# Substitutions in a minibinder against S-adenosylmethionine decarboxylase proenzyme

Target, S-adenosylmethionine decarboxylase proenzyme from Alphaproteobacteria: MKDATLFQLGIGLETGAQEEDTARGTHAPRDTDTDTDARDIFDADRDDHFIRRDGAVFAGTHLIIEVVDGHGLDDEARIQQAFRDCVDRCGATLLHIHTHKFSPQGVSGVAVLAESHISVHTWPEIGYGAFDVFMCGDAQPWRAVDVLRHAFSTADVRVKELRRGEDVVADAGIAA

Starting binder: SGFSLEKLRENFEEFAAADEALFEDFRAKLASNPDPNDEEFIEEALQDFVDAFDELAEEFPKRS

Folding the sequences together gives this model.
């Protein structure tokens, strides 16, 4: 069912939805602004925005976070607040939040960041939320785990880390 | 119904990959016009992304 559309991304761009004001910054919301300079936020010592950790260089950190036995997973406002809190704690710049609620229950949502994103899909009927936290530069995506644990009232939060672009960065000869 | 926690977890990476690919298309669209002050273009790109995201999400289990 879902597998048929995973790689047809270019054909889904024409349906209408309204863009909303977005908060900017790593703390209290500000005016909307797509002119944020992510380099000032993420990497004070380097301009390439690559992550250097454990002797490796890579383009981004991708955390696949599963909330199990979660509560409030049908609450759009709570999910949107969790996005804002994640962005603030992780040190990223928020551009836009979108959520869509399904009937009889379930929410899908995305937080668009300056160079990254957070997405979510929930199945409240079984207490499950699948979060996808992708961040680049000096952002600290692991801080999202505690935010999500608190926001959805569960200790059962499972995380898988994927490093993005490591092979491409290595092939380009970029030093650690 | 047609889903369970085990089934959803088996498809988790596919959910993430689909969302990531859609976001990569959005970033590519923004890069085609690097003017950070072209608010109309940025808003249209965001609108297109949001629309595609909703369409994709409707294809997940119990959503359609």
């Amino acid at each position: 069912m879902k597998d048929a559309t995973l790689f047809q991304l270019g054909i889904g761009l024409e349906t209408g939805a309204q863009e909303e004001d977005t908060a900017r910054g790593t703390h209290a919301p500000r005016d909307t602004d797509t002119d944020t300079d992510a380099r000032d936020i993420f990497d004070a010592d380097r301009d390439d925005h690559f992550i250097r950790r454990d002797g490796a260089v890579f383009a981004g950190t991708h955390l696949i976070i599963e909330v199990v036995d979660g509560h409030g997973l049908d609450d759009e406002a709570r999910i949107q607040q969790a996005f804002r809190d994640c962005v603030d704690r992780c040190g990223a710049t928020l551009l836009h939040i979108h959520t869509h609620k399904f009937s009889p229950q379930g929410v899908s949502g995305v937080a668009v960041l300056a160079e990254s994103h957070i997405s979510v899909h929930t199945w409240p009927e079984i207490g499950y939320g699948a979060f996808d936290v992708f961040m680049c530069g000096d952002a600290q995506p692991w801080r999202a785990v505690d935010v999500l644990r608190h926001a959805f009232s569960t200790a059962d939060v499972r995380v898988k880390e994927l490093r993005r672009g490591e092979d491409v960065v290595a092939d380009a000869g970029i030093a650690a | 119904s047609g889903f369970s926690l085990e089934k959803l977890r088996e498809n988790f990476e596919e959910f993430a990959a689909a969302d990531e690919a859609l976001f990569e298309d959005f970033r590519a669209k923004l890069a085609s016009n690097p003017d950070p002050n072209d608010e109309e273009f940025i808003e249209e790109a965001l609108q297109d992304f949001v629309d595609a995201f909703d369409e994709l999400a409707e294809e997940f289990p119990k959503r359609s």

Every structure and every outcome below is computed; no affinity has been measured.

## Round 1: D to N at position 54, E to K at 59, R to V at 63

Would you expect D to N at position 54, E to K at 59 and R to V at 63, all on the binder's second helix, to help it engage the target?

Prediction: No, they should hinder engagement, and the starting design remains the running best. R63 hydrogen-bonds to target S108 and to the backbone of target T122. V63 loses both and rests on target W123 and E125, where binder F3 had been. N54 still bonds to target H98 and adds H100, while position 59 touches nothing steadily. A likely reason is that valine cannot replace arginine's polar contacts.

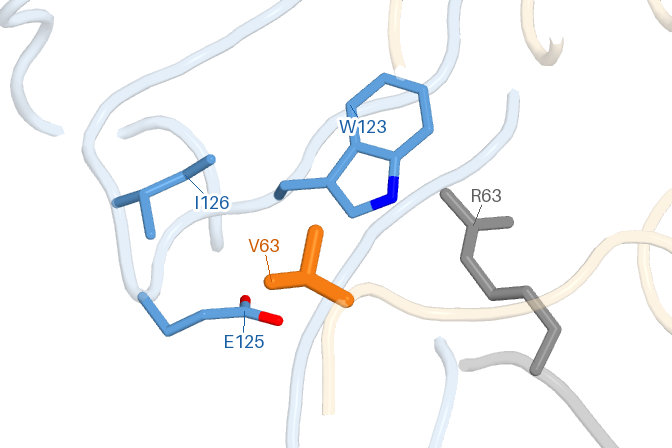
R to V at position 63, with the old side chain in gray, the new one in orange and target residues W123, E125 and I126 in blue. Dashes in these pictures mark polar contacts in a single prediction; the text goes by what most predictions agree on, which may be fewer bonds.

## Round 2: L to N at position 5, A to G at 21, D to F at 25

Should L to N at position 5, A to G at 21 and D to F at 25, all on the first helix, be avoided?

Prediction: Yes, binding drops, and the starting design stays in place. L5 packs against target Y128, and N5 has no steady contact. F25 does find target L9 and I11, which D25 never touched, but the trio still loses. Perhaps polar asparagine is a poor partner for an aromatic ring; glycine, which tends to loosen helices, may also contribute.

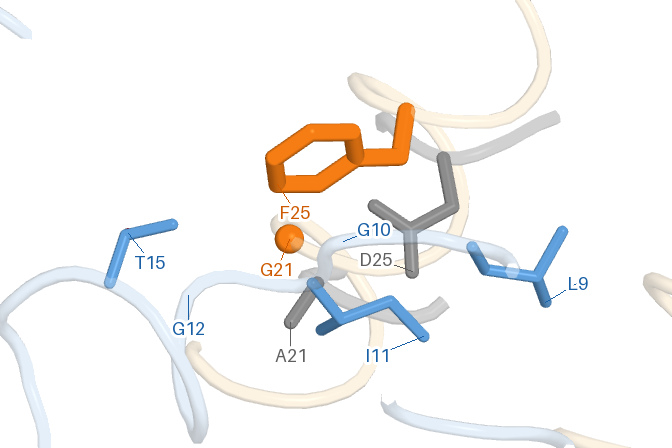
D to F at position 25 and A to G at 21, with target residues L9, G10, I11, G12 and T15.

## Round 3: L to Q at position 22, D to Y at 51, F to N at 60

Is binding impaired by L to Q at position 22 on the first helix, with D to Y at 51 and F to N at 60 on the second?

Prediction: Yes, badly impaired, so nothing is carried forward. Only F60 had steady target contacts, with H121 and W123. The model cannot place this variant reliably, so its new contacts can't be read. One plausible factor is the loss of an aromatic, greasy side chain at position 60 in favor of a small polar one.

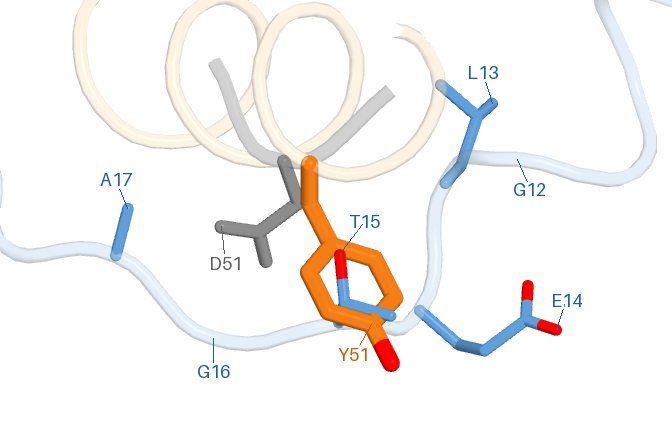
D to Y at position 51, with the variant laid onto the earlier design's pose and target residues G12, L13, E14, T15, G16 and A17.

## Round 4: R to W at position 9, L to I at 46

Would you expect R to W at position 9 on the first helix and L to I at 46 on the second to help this binder engage the target?

Prediction: No, they should hinder engagement, and the running best is unchanged. R9 forms a salt bridge with target E66, although target R158, of like charge, is close by. W9 still lies against E66 and reaches K160, but it carries no charge to pair with. I46 keeps L46's contact with target H96. The lost salt bridge is the likelier cost.

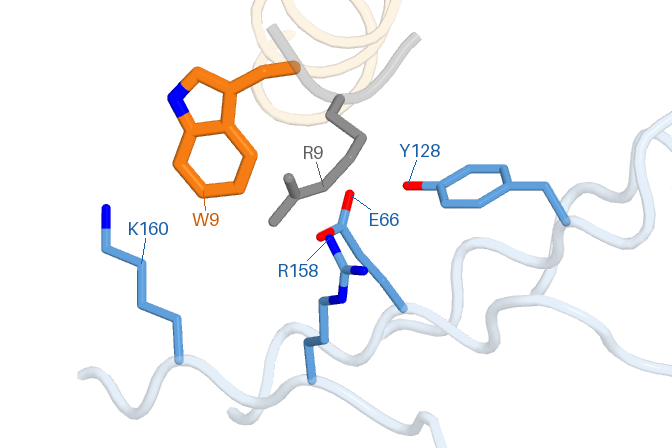
R to W at position 9, with target residues E66, Y128, R158 and K160.

## Round 5: A to L at position 16, P to I at 61

Should A to L at position 16 on the first helix and P to I at 61 on the second be avoided?

Prediction: No, together they boost binding, and both are carried forward in a new running best. A16 touches only target D132; L16 adds I64. P61 gives up a backbone hydrogen bond to target W123, while I61 packs against F102 and W123. Larger hydrophobic side chains probably bury more surface here, though the round cannot say which substitution matters more.

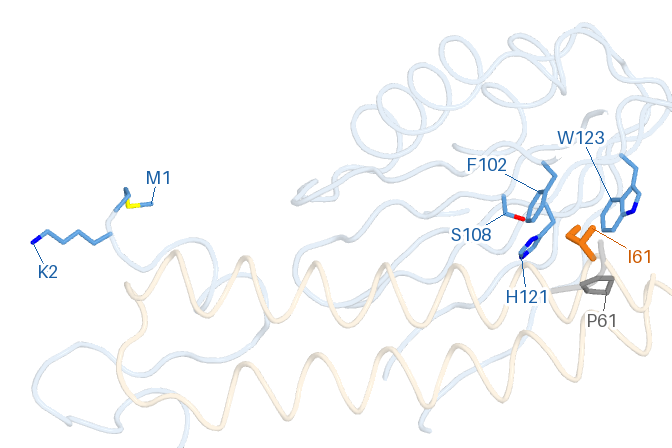
P to I at position 61, with target residues M1, K2, F102, S108, H121 and W123.

## Round 6: L to H at position 5, F to L at 15, P to E at 36

Is binding impaired by L to H at position 5 and F to L at 15, both on the first helix, with P to E at 36 in a loop?

Prediction: Yes, impaired, and the running best from round 5 holds. H5 loses L5's contact with target Y128, just as N5 did. L15 stays against target H121, and E36 gains a contact with target T5. The loss at position 5 is a reasonable suspect, but three substitutions arrive together.

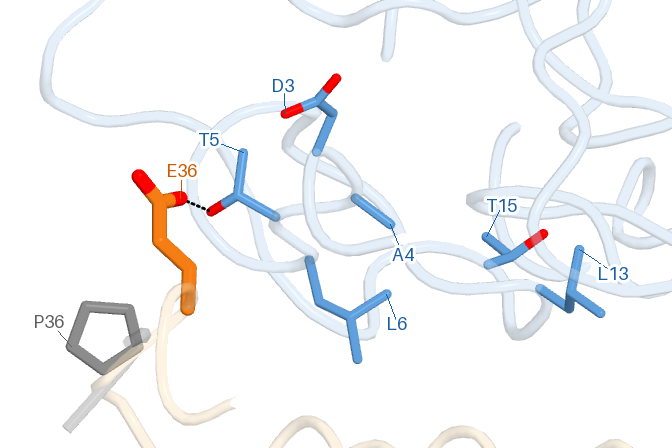
P to E at position 36, with target residues D3, A4, T5, L6, L13 and T15.

## Round 7: F to Y at position 15, L to E at 46, F to L at 53

Would you expect F to Y at position 15 on the first helix, with L to E at 46 and F to L at 53 on the second, to help engagement?

Prediction: No, they should hinder it severely, and the running best stands. Before the change, F15 meets target H121, L46 meets H96 and V112, and F53 lies across S108, G109, V110 and S119. The new pose is too uncertain to interpret. Putting a charged glutamate where a greasy leucine met V112 is one likely problem.

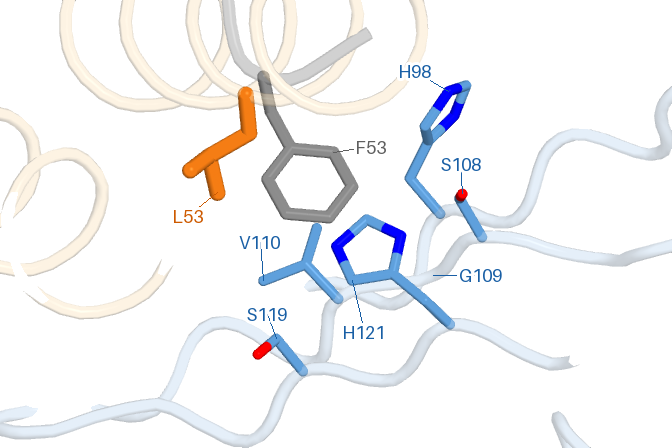
F to L at position 53, with target residues H98, S108, G109, V110, S119 and H121.

## Round 8: P to E at position 36, A to V at 57

Should P to E at position 36 in the loop and A to V at 57 on the second helix be avoided?

Prediction: Yes, binding drops sharply, and neither is kept. E36 has no steady target contact. V57 sits more firmly than A57 against target F102, S108 and H121, yet neighboring binder residues lose out: F53 leaves S108 and E58 leaves F102. Valine's extra bulk may crowd them.

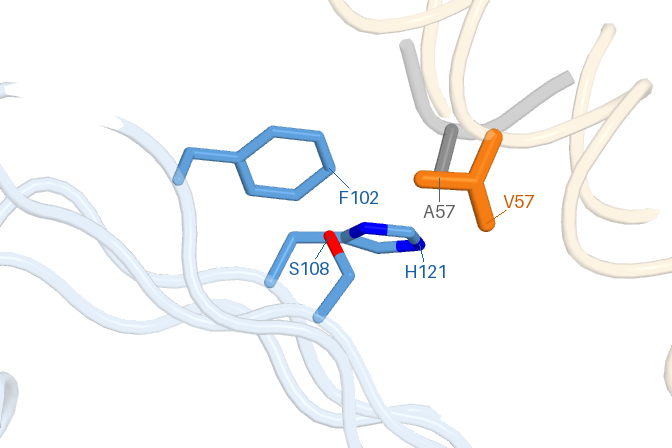
A to V at position 57, with target residues F102, S108 and H121.

## Round 9: F to M at position 12, E to Q at 20

Is binding impaired by F to M at position 12 and E to Q at 20, both on the first helix?

Prediction: Yes, impaired, and the running best is kept. F12 packs against target I64, H121 and A130; M12 keeps only a faint touch on A130. E20's salt bridge with target R164 also disappears, leaving Q20 lightly against H117 and F134. The lost aromatic packing and the lost charge pair could both contribute.

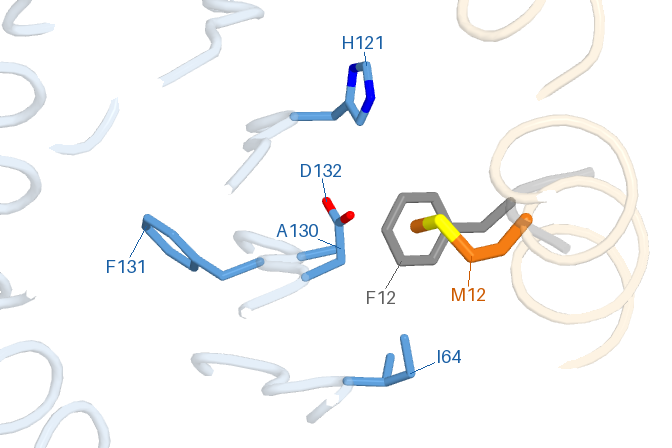
F to M at position 12, with target residues I64, H121, A130, F131 and D132.

## Round 10: F to S at position 23, P to R at 36, F to A at 53

Would you expect F to S at position 23 on the first helix, P to R at 36 in the loop and F to A at 53 on the second helix to help?

Prediction: No, engagement should suffer greatly, and the running best remains. F23 had covered target E115, S116 and H117, and F53 had covered S108, G109, V110 and S119. No trustworthy new pose emerges. Swapping two large aromatics for small side chains probably strips away much of the packing.

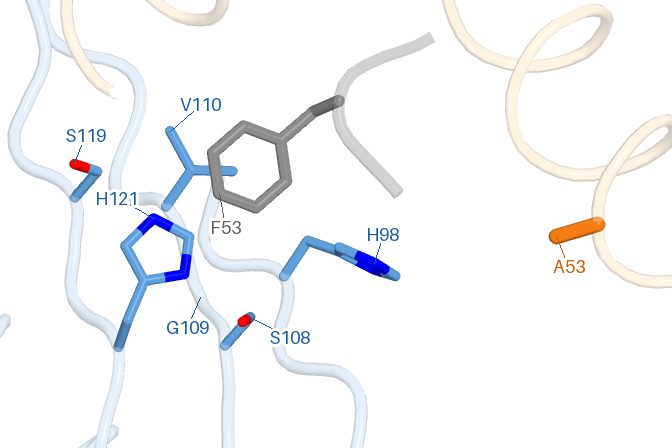
F to A at position 53, with the variant laid onto the earlier design's pose and target residues H98, S108, G109, V110, S119 and H121.

## Round 11: E to W at position 20, F to L at 53, D to N at 54

Should E to W at position 20 on the first helix, with F to L at 53 and D to N at 54 on the second, be avoided?

Prediction: Yes, binding falls steeply, and all three are dropped. E20 had its salt bridge with target R164, F53 its broad packing, and D54 a hydrogen bond to target H98. The variant's pose is unreliable, so the loss cannot be assigned. Tryptophan's lack of charge to pair with R164 is one possible cost.

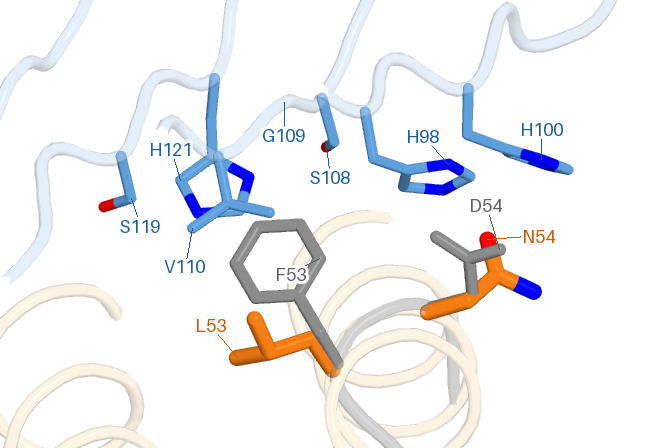
F to L at position 53 and D to N at 54, with the variant laid onto the earlier design's pose and target residues H98, H100, S108, G109, V110, S119 and H121.

## Round 12: F to Y at position 23, V to D at 50, D to F at 54

Is binding impaired by F to Y at position 23 on the first helix, with V to D at 50 and D to F at 54 on the second?

Prediction: Yes, severely, and the running best survives. V50 packs against target H98, and D54 hydrogen-bonds to that same histidine while also lying against H100. The new arrangement cannot be modelled with confidence. Phenylalanine at 54 cannot make the aspartate's side-chain hydrogen bond, which may be part of the trouble.

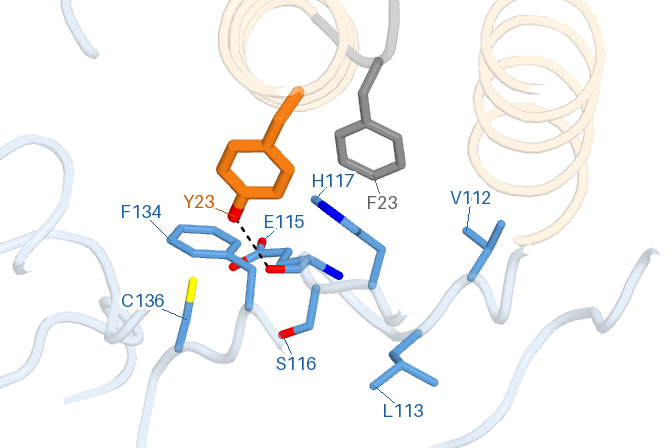
F to Y at position 23, with target residues V112, L113, E115, S116, H117, F134 and C136.

## Round 13: E to S at position 13, F to W at 49

Would you expect E to S at position 13 on the first helix and F to W at 49 on the second to help engagement?

Prediction: No, they should hinder it strongly, and the running best is untouched. E13 only grazes target K160, whereas F49 packs against target V110 and V112. The variant's contacts are too uncertain to read. Tryptophan may simply be too large for the space phenylalanine fills.

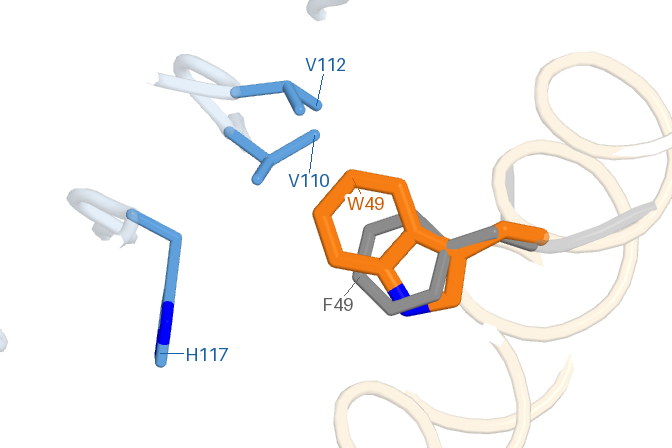
F to W at position 49, with target residues V110, V112 and H117.

## Round 14: E to A at position 13, F to Y at 23

Should E to A at position 13 and F to Y at 23, both on the first helix, be avoided?

Prediction: Not necessarily; the pair is neutral, and the running best is not replaced. A13 gives up the slight contact with target K160. Y23 keeps F23's packing on target E115, S116 and H117 and adds side-chain hydrogen bonds to the backbone of L113 and S116. The contacts don't explain why those extra bonds bring no net gain.

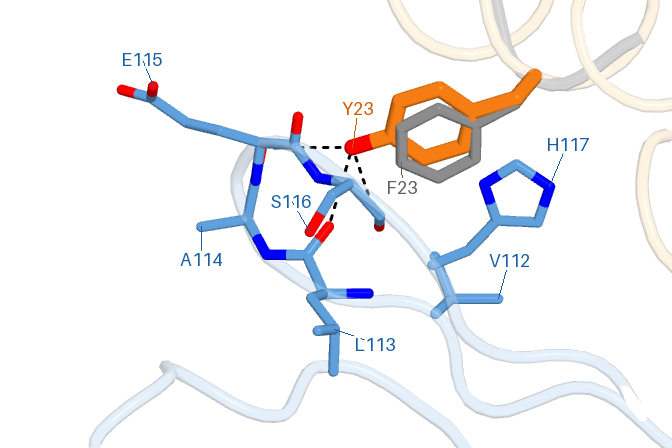
F to Y at position 23, with the old binder laid onto the new pose and target residues V112, L113, A114, E115, S116 and H117.

## Round 15: R to L at position 9, E to L at 58

Is binding impaired by R to L at position 9 on the first helix and E to L at 58 on the second?

Prediction: Yes, heavily, and the running best carries on. L9 still touches target E66 but cannot form R9's salt bridge with it. L58 keeps E58's packing on target F102. As with W9, the missing positive charge is a sensible explanation, though position 58 changes here too.

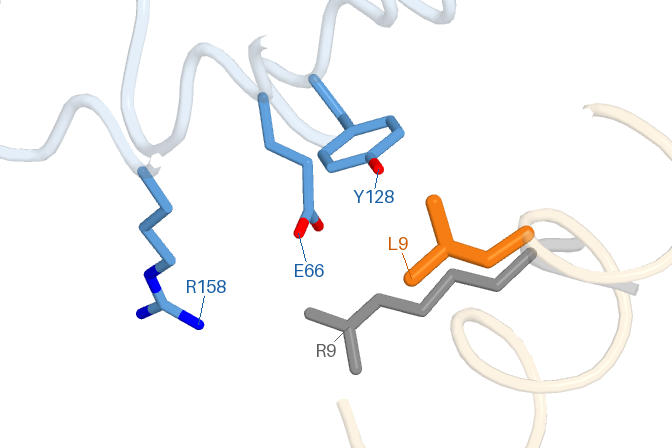
R to L at position 9, with target residues E66, Y128 and R158.

## Round 16: V to I at position 50, S to Q at 64

Would you expect V to I at position 50 on the second helix and S to Q at 64 in the closing loop to help?

Prediction: No, they should hinder engagement, and the running best stays. Yet I50 still packs against target H98, and Q64 settles more firmly on W123 than S64 did. The listed contacts offer no explanation for the drop.

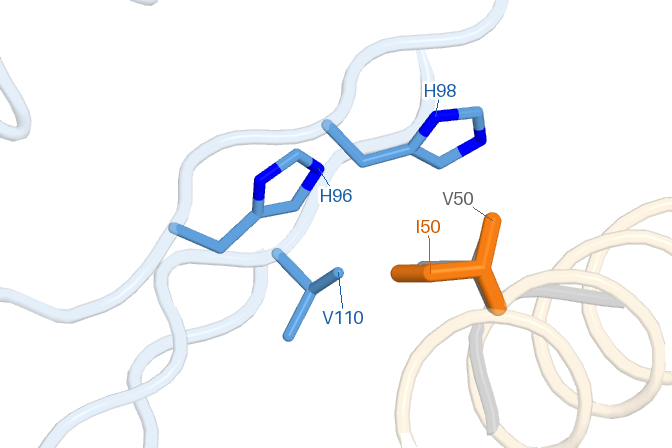
V to I at position 50, with the old binder laid onto the new pose and target residues H96, H98 and V110.

## Round 17: L to Y at position 16, E to Y at 20, F to L at 60

Should L to Y at position 16 and E to Y at 20 on the first helix, with F to L at 60 on the second, be avoided?

Prediction: Yes, binding drops, and the running best is retained. Y16 keeps target I64 and D132 and adds H62 and L162. Y20 trades the salt bridge with R164 for packing on H62, F134 and R164. L60 keeps H121 but loses W123. More contacts do not mean a better design; the lost charge pair and aromatic contact may outweigh them.

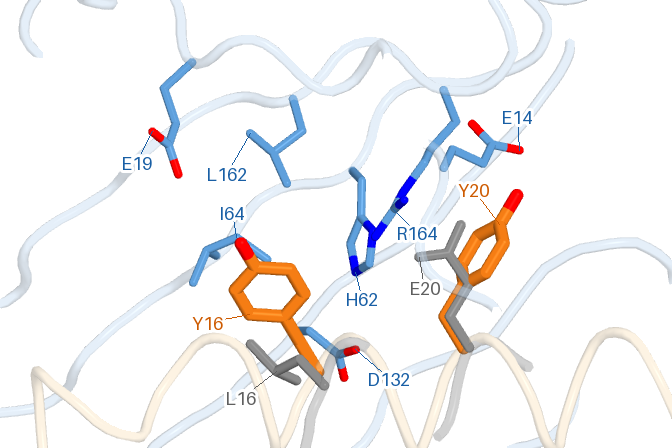
L to Y at position 16 and E to Y at 20, with the old binder laid onto the new pose and target residues E14, E19, H62, I64, D132, L162 and R164.

## Round 18: F to Y at position 12, D to L at 19, I to V at 42

Is binding impaired by F to Y at position 12 and D to L at 19 on the first helix, with I to V at 42 on the second?

Prediction: Not at all; it is enhanced, and all three enter the new running best. Y12 keeps target I64 and A130, loses H121, and gains side-chain hydrogen bonds to the backbone of F131 and D132. D19 gives up a hydrogen bond to target H117, but L19 still packs there. It also removes a negative charge near target D132, a likely relief. Position 42 has no steady contact, and the individual contributions remain unseparated.

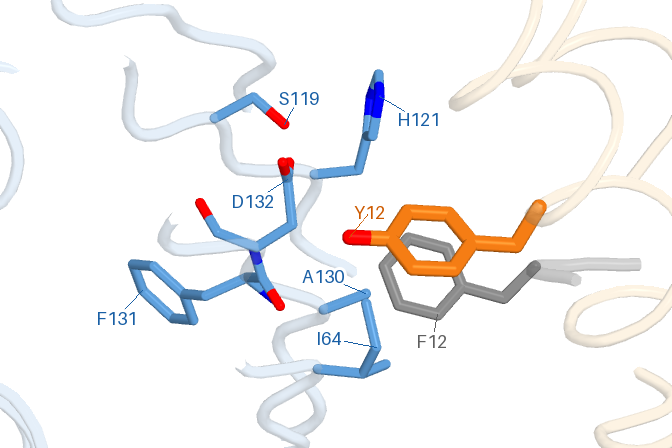
F to Y at position 12, with target residues I64, S119, H121, A130, F131 and D132.

## Round 19: L to I at position 19, E to D at 20, R to S at 27

Would you expect L to I at position 19, E to D at 20 and R to S at 27, all on the first helix, to help?

Prediction: No, they should hinder engagement badly, and the running best from round 18 stands. I19 still packs on target H117, and D20 even forms a salt bridge with target R164. But R27's side-chain hydrogen bond to the backbone of target S116 vanishes, and S27 touches nothing steadily. Serine's shorter side chain is the plainest suspect.

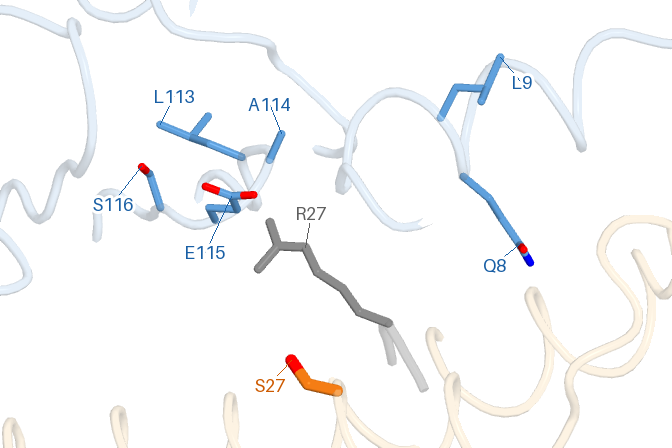
R to S at position 27, with target residues Q8, L9, L113, A114, E115 and S116.

## The final design

The overall best is the round 18 design, carrying L16, I61, Y12, L19 and V42. It is predicted to be far better than the start.

Final binder: SGFSLEKLRENYEEFLAALEALFEDFRAKLASNPDPNDEEFVEEALQDFVDAFDELAEEFIKRS

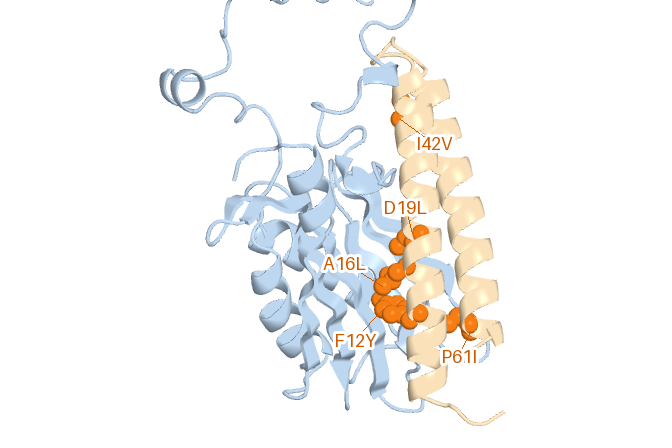
The whole final complex, with the target in pale blue, the binder in pale orange and the side chains that differ from the start as orange spheres.

## What this target wants from a binder

The predictions favor a greasy second helix against the target's strands. F49 and F53 cover V110 and its neighbors, L46 and V50 meet H96 and H98, and F60 meets H121 and W123. Every round that alters one of these positions fares worse, though always in company. Avoid charge at 46 or 50, and don't assume that a bulkier side chain fits at 49 or 57.

On the first helix, keep a hydrophobic residue at 5 for Y128 and an aromatic at 12; tyrosine there appears in the best design. Leucine at 16 and 19 is favored, as is isoleucine at 61 on the second helix, but none was tested alone. Position 23 seems to tolerate phenylalanine or tyrosine, while serine appears only in a round that fails badly.

Polar contacts need matching partners: arginine at 9 for E66, arginine at 27 for the backbone of S116, and aspartate at 54 for H98. Replacements at these positions appear only in losing rounds, again never alone. Finally, judge a substitution by what its neighbors lose as well as what it gains, since added contacts alone often fail to improve the prediction.